Nanobody variants against a Poribacteria 5-formyltetrahydrofolate cyclo-ligase

The target was 5-formyltetrahydrofolate cyclo-ligase, an enzyme of folate metabolism, from a Poribacteria bacterium.

Target sequence, possibly one domain of the protein: MPSLEQQQNIRQLDLGQSKGQIRTGLLDRRDQIPADLRRQWSQQICHSIDKLIEERRLSRILFYLSMRSEVETDWLVAKQLAANRLVATPKVEKKAIRPYRLTNLRTGINLHRLGMREPDPAVCDPVDPESLDLVLVPGCGFDLQRYRIGYGGGFYDRFLPTCPQALTVGLTFEAQVANQLPTQPWDQPVDFVLTEQRMI

Starting nanobody (VHH): DVQLVESGGGLVQAGGSLRLSCAASGFTYDNSFDYWGRQAPGKGREWVSGITSLLGQKYYADSVKGRFTISRDNAKNTLYLQMNNLKPEDTALYYCARLTYVPNLKFYWGQGTQVTVSS

Structure prediction before any mutation:
Amino acid sequence: MPSLEQQQNIRQLDLGQSKGQIRTGLLDRRDQIPADLRRQWSQQICHSIDKLIEERRLSRILFYLSMRSEVETDWLVAKQLAANRLVATPKVEKKAIRPYRLTNLRTGINLHRLGMREPDPAVCDPVDPESLDLVLVPGCGFDLQRYRIGYGGGFYDRFLPTCPQALTVGLTFEAQVANQLPTQPWDQPVDFVLTEQRMI
Amino acid sequence: DVQLVESGGGLVQAGGSLRLSCAASGFTYDNSFDYWGRQAPGKGREWVSGITSLLGQKYYADSVKGRFTISRDNAKNTLYLQMNNLKPEDTALYYCARLTYVPNLKFYWGQGTQVTVSS
Repeated sequence: MPSLEQQQNIRQLDLGQSKGQIRTGLLDRRDQIPADLRRQWSQQICHSIDKLIEERRLSRILFYLSMRSEVETDWLVAKQLAANRLVATPKVEKKAIRPYRLTNLRTGINLHRLGMREPDPAVCDPVDPESLDLVLVPGCGFDLQRYRIGYGGGFYDRFLPTCPQALTVGLTFEAQVANQLPTQPWDQPVDFVLTEQRMI
Repeated sequence: DVQLVESGGGLVQAGGSLRLSCAASGFTYDNSFDYWGRQAPGKGREWVSGITSLLGQKYYADSVKGRFTISRDNAKNTLYLQMNNLKPEDTALYYCARLTYVPNLKFYWGQGTQVTVSS
């Protein structure tokens, strides 16, 4: 009989694995998913978030602008902009992220050398993190206790405490869910993790 | 040994209906994404419809939405595709597939069943 960990599609942790090795393994699993499946799953994940936004009357939302094989968010960003909600997106400044308001996906966005799309602070207004009511959180993976392993800069770990009013939802594919990630006492779990299979 | 076996293909006139079945055997885990793909002559594989094992969330390609319905009978371990209002462009080899996550990400494929839609 498979263990509960195997039944839950849980990535087993090796005590000798570094965070870097864990990131690489989870990103490789994401990249093995065919692009058309990722696109279809992203549409449904974003549809579920759109429904959550409506049901909870959320109106000040931080979106990551998806890159590579991440859960794609552009459709949902465009929809929230068209609905006149406040849409913010992060820019990396020093060792932190700072949210800026977007008005569209066509202008005022710069491409960082690492591939992320970021708001141009010369034309986008900053947003007070305390005013956000929803933060969509990317990562290399999440665990069943909703802890996250990010790209390595610690940006969301430092940012999420500045958003005490926000519901936080990690967006990921089920292949990127592990049983337990290495954590420190100061790490912040998200409120939910949403995959193509479930909400954790 | 794991196996996926499709059935229910055939020749049908445009506007007609077919129901495809995919019997699965040899799998031990319940967390999967089960789906149908198709391959038309001279074209690459195209994703058609899928269903999640945990909550039964259904997915459809735009080209089939509203005409095709995916379902699963857990007691029979069988995946179905009900195809209504068939068009000649639906002509293809239809195959079922299963993506499992544990212990490793792995794809399993059936051999397929031919669907031919005449105008």

The site on the target combined a helix bearing L37, Q40, W41 and Q44 with loops bearing E174, A175, E196 and Q197, along with N9, R29, P34 and R198. Numbering runs sequentially along each chain and follows no antibody scheme. All structures and binding outcomes were computed rather than measured. Each variant was built on the best design so far, called the parent, and compared with it.

The first swap was L99->R in the binder's CDR3, where leucine rested against target W41. In the computational screen, it was predicted to weaken binding greatly. No reliable pose emerged, though a long, charged side chain may have fitted poorly among this parent's hydrophobic contacts.

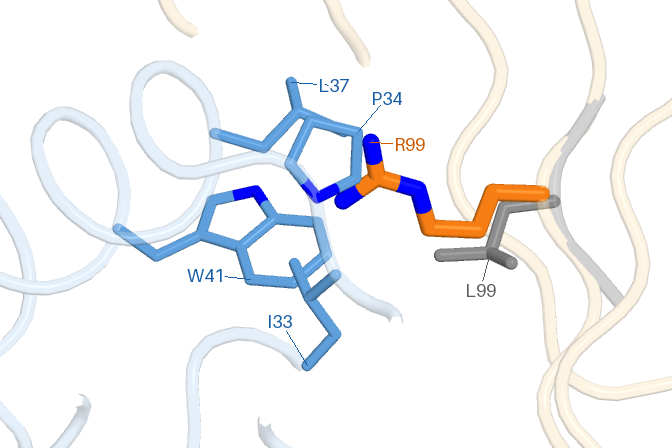
L99->R laid onto the parent's pose, with the old side chain gray, the new one orange, and target I33, P34, L37 and W41 blue. These views use one predicted model apiece and draw its polar contacts as dashes; the text goes by what most predictions agree on, which may be fewer bonds.

F33->W enlarged a CDR1 ring that also lay against target W41. Predicted affinity was flagged as sharply down. The variant could not be placed with confidence, possibly because the indole needed more room than was available.

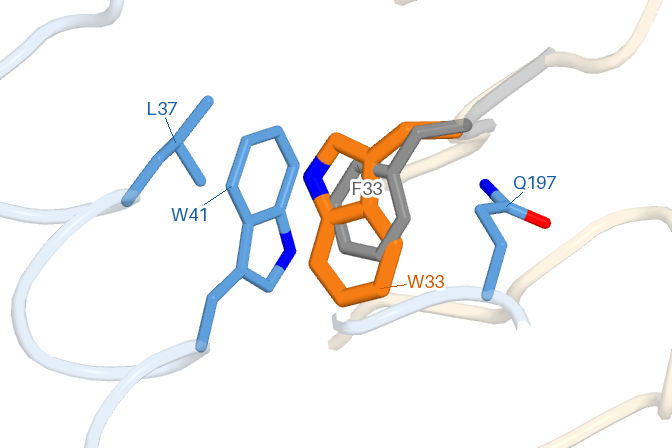
F33->W beside target L37, W41 and Q197.

F33->V replaced the same partner of target W41 with a small, branched side chain. The modelled interface was likely far worse than the parent's, and the pose was again uncertain. Together, the two swaps suggested a need for phenylalanine's size and shape as well as its hydrophobicity.

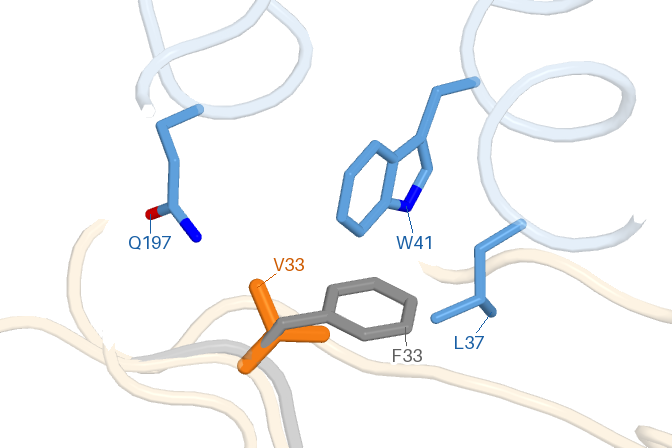
F33->V laid onto the parent's pose, near target L37, W41 and Q197.

L54->T, Y59->K and Y101->R came together. In CDR2, L54 touched target Q197 and R198, while Y59 lay along target Q40, W41 and Q44 and hydrogen-bonded to the E196 backbone. In CDR3, Y101 touched target N9, E174 and A175 and hydrogen-bonded to R29, E196 and Q197. The screen predicted much weaker binding. With no dependable pose, the loss of two well-connected rings was a plausible cause, but no single swap could be blamed.

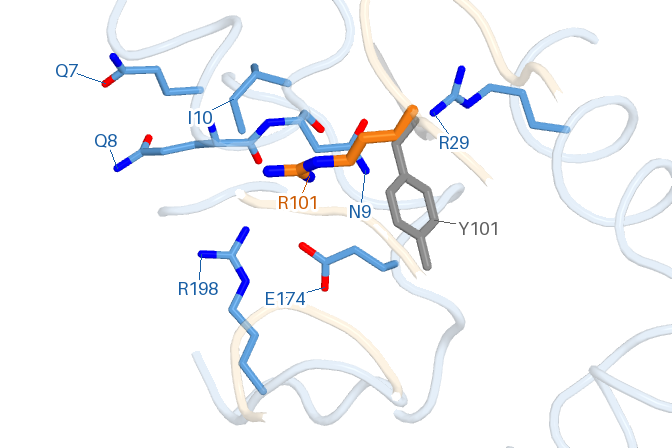
Y101->R laid onto the parent's pose, among target residues including N9, R29, E174 and R198.

Y29->E put an acid in CDR1 where tyrosine had touched target P2. Predicted affinity was roughly flat, and the parent stayed. The glutamate found no lasting partner and the pose shifted: binder N31 traded contact with target N9 for a hydrogen bond to E174, and binder L99 left target W41. The tyrosine's contact appeared dispensable, or was offset by the new bond.

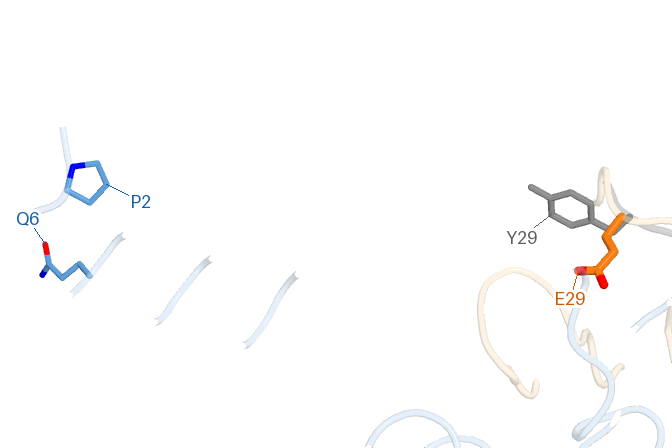
Y29->E with target P2 and Q6.

L54->H changed only the leucine that lay against target Q197 and R198 and bonded to Q197 through its backbone. The computed interface was likely much poorer than the parent's. No trustworthy pose was found, but a rigid, polar ring may have been a poor substitute for leucine against the carbon stems of those side chains.

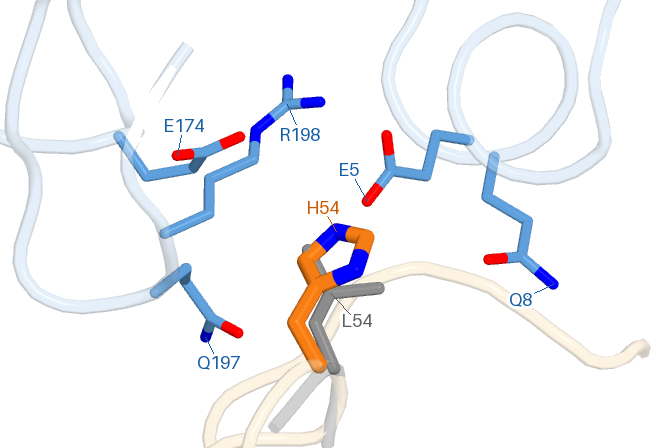
L54->H with target E5, Q8, E174, Q197 and R198.

The next variant combined Y35->W, Y101->F and V102->K. Binder Y35 touched target L37, binder V102 touched target Q6 and N9, and binder Y101 hydrogen-bonded to target E196 and Q197. Binding was predicted to weaken greatly, and the pose was unresolved. The added bulk, the missing hydroxyl or the new charge could each have contributed.

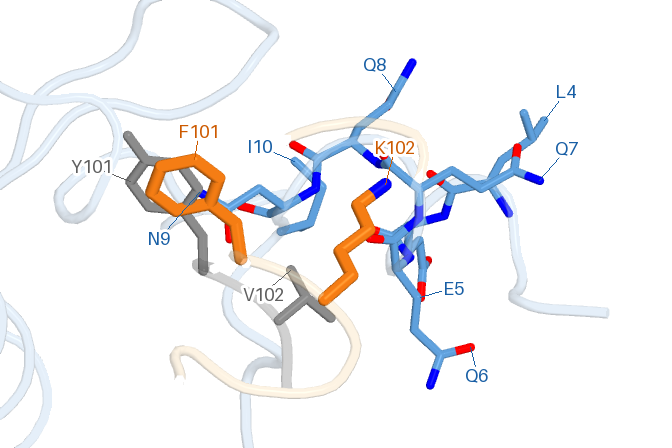
Y101->F and V102->K laid onto the parent's pose, beside target L4 through I10.

Q57->N, L99->R and F107->T altered residues that rested on target Q44, W41 and P34, respectively. Predicted affinity went up, and this variant became the parent. N57 kept the Q44 contact, R99 only grazed target R29 and A175, and T107 had no consistent partner. In the shifted pose, binder W47 exchanged target Q40 for P34, binder L55 moved from target R198 to Q197, binder N31 bonded to target E174, and binder Y35 left target L37. Since L99->R alone had fared so badly, its companions probably allowed an arrangement that accommodated arginine.

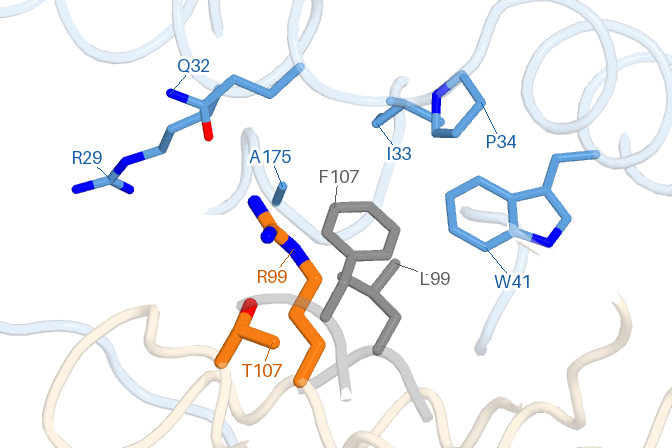
L99->R and F107->T with target residues including R29, P34, W41 and A175.

F33->Y added a hydroxyl to the ring that now sat against target L37 and W41. The modelled interface was likely far worse than the new parent's. No convincing pose resulted, which again suggested a snug, nonpolar spot suited to phenylalanine.

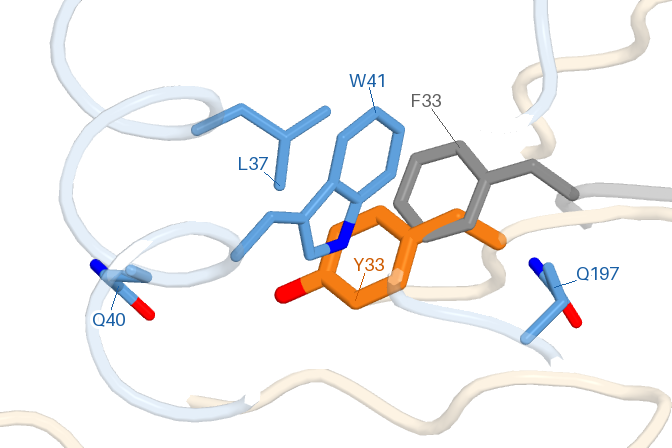
F33->Y beside target L37, Q40, W41 and Q197.

D30->Q, V102->I and L105->I followed. Binder D30 and V102 had no stable contacts in this parent, while L105 lay on target R29 and A175. The screen predicted weaker binding. I102 reached target L144 and I105 added target R11, while binder L54 stopped packing against target Q197. The extra contacts brought no net benefit, and the swap responsible remained unclear.

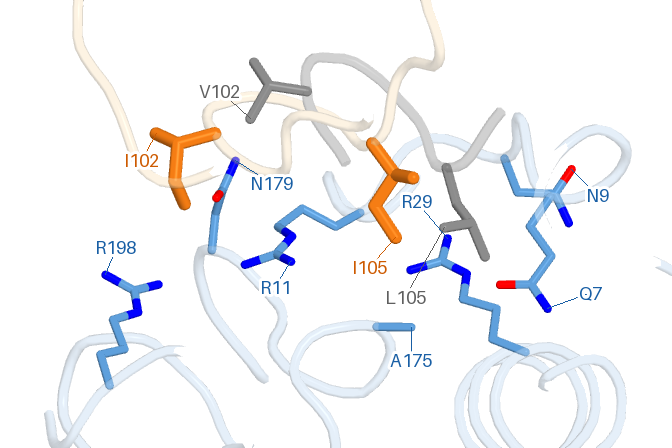
L105->I and V102->I with target residues including N9, R11, R29 and A175.

Y59->S removed a ring that spanned target L37, Q40 and W41. Predicted affinity was flagged as down. The serine hydrogen-bonded to target Q44, and binder L55 and N57 gained bonds to the target backbone at Q197 and E196, respectively, though binder L54 lost its packing on Q197. The new polar contacts apparently could not replace a broad aromatic face on the helix.

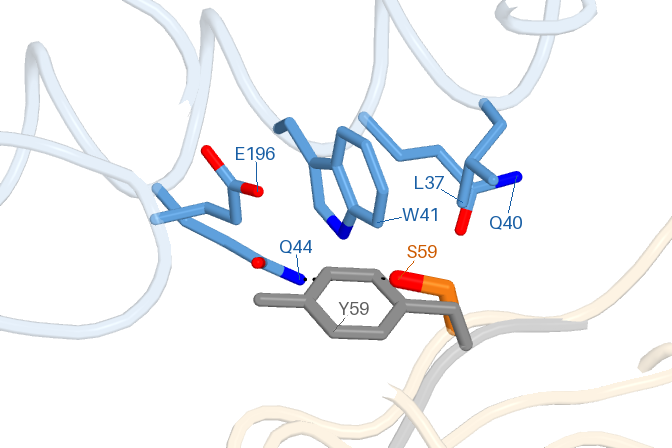
Y59->S with target L37, Q40, W41, Q44 and E196.

D30->Y placed a large ring at a CDR1 position with no persistent target contact. The computed interface was likely much worse than the parent's, and no pose could be trusted. Contacts did not explain this, although aspartate may have helped shape the loop.

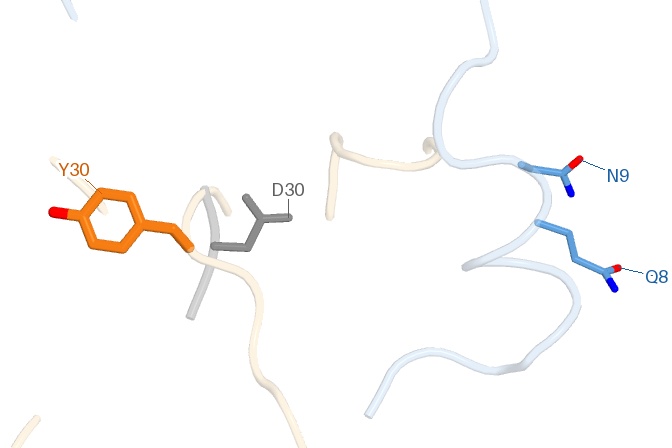
D30->Y near target Q8 and N9.

R99->L restored leucine where arginine only brushed target R29 and A175. The screen predicted essentially unchanged binding, so R99 was kept. Leucine lightly touched target P34 and L37, and the pose shifted, recovering some starting contacts such as binder Y35 on target L37. The earlier gain therefore probably came from Q57->N, F107->T or both.

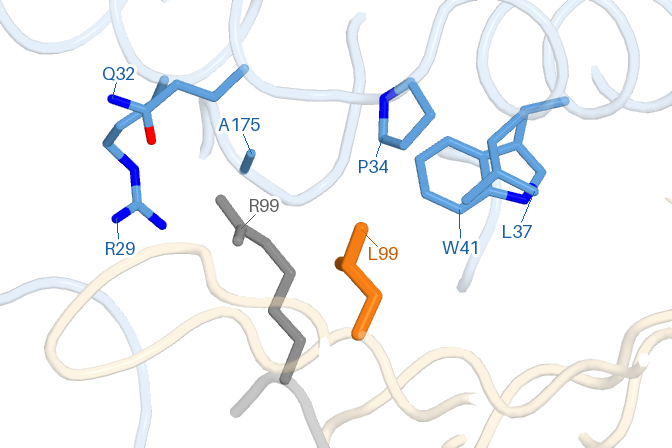
R99->L with target residues including R29, P34, L37, W41 and A175.

T100->E introduced an acid at a CDR3 position with no regular partner on the target. Predicted affinity rose, and the swap was carried forward. The glutamate had no regular partner either, so contacts offered no explanation. An effect on loop shape or longer-range electrostatics was possible.

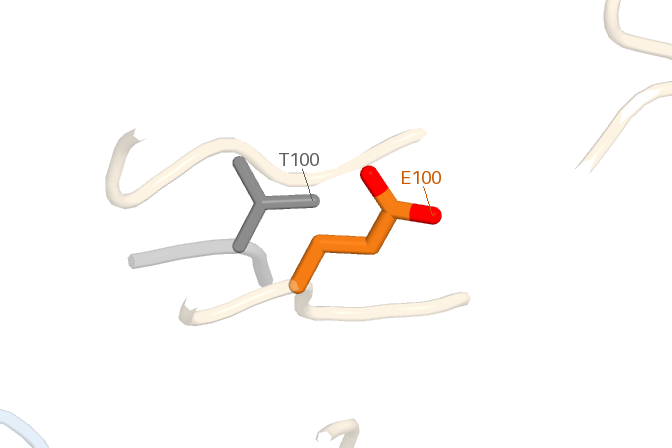
T100->E, with no target residue close enough to be drawn.

V102->G removed a CDR3 side chain that made no sustained target contact. The modelled interface was likely better than the parent's, and the swap was kept. Glycine made no steady contact itself, but binder P103 and L105 gained packing on target N9 and A175, respectively, and binder D62 no longer sat near the like-charged target D36. A more flexible backbone may have let the loop settle.

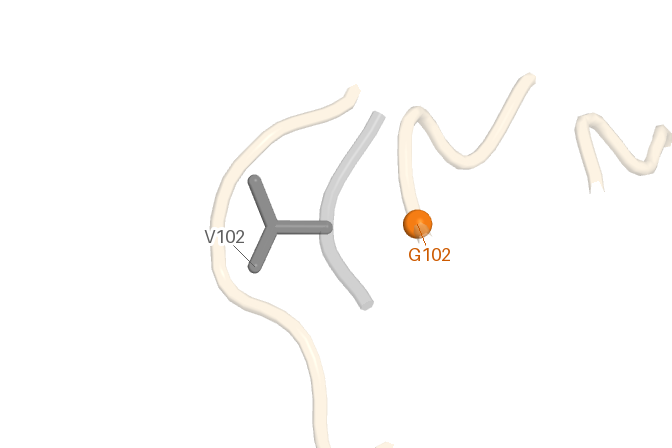
V102->G, with no target residue near enough to be shown.

That variant was the best overall. It carried Q57->N, L99->R, T100->E, V102->G and F107->T, had a confidently modelled interface, and was predicted to bind far better than the start.

Final nanobody: DVQLVESGGGLVQAGGSLRLSCAASGFTYDNSFDYWGRQAPGKGREWVSGITSLLGNKYYADSVKGRFTISRDNAKNTLYLQMNNLKPEDTALYYCARREYGPNLKTYWGQGTQVTVSS

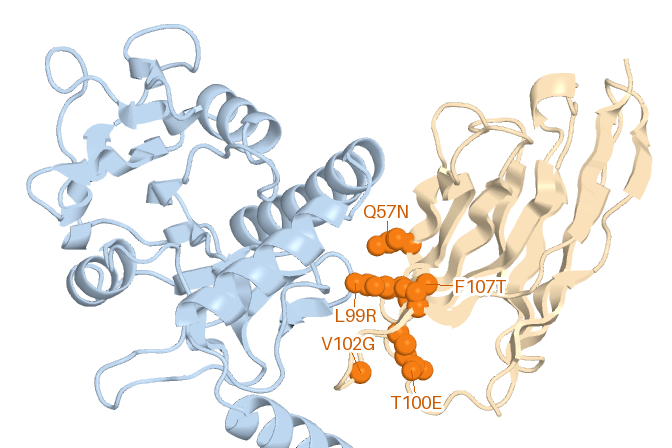
The final complex, with the target pale blue, the binder pale orange and the side chains that differ from the start as orange spheres.

Overall, the predictions favored a binder that covered the target helix around L37 and W41 with aromatic side chains: specifically phenylalanine at 33, and tyrosine over serine at 59. At the target's loops, they favored leucine at binder position 54 against Q197 and R198, with the backbone of binder S32, S53 and L54 hydrogen-bonding to Q197. Binder Y101 covered target E174, A175 and Q197, and binder L105 covered target R29 and A175, although both were changed only in combinations. Binder W47, on target P34, D36 and L37, was never varied.

Around that core, the predictions favored glutamate at binder position 100, glycine at 102, and the smaller N57 and T107 as a pair, with which either leucine or arginine served at 99. They argued against resizing F33 or adding a hydroxyl to it, against histidine at 54 or tyrosine at 30, and against arginine at 99 without its companion swaps.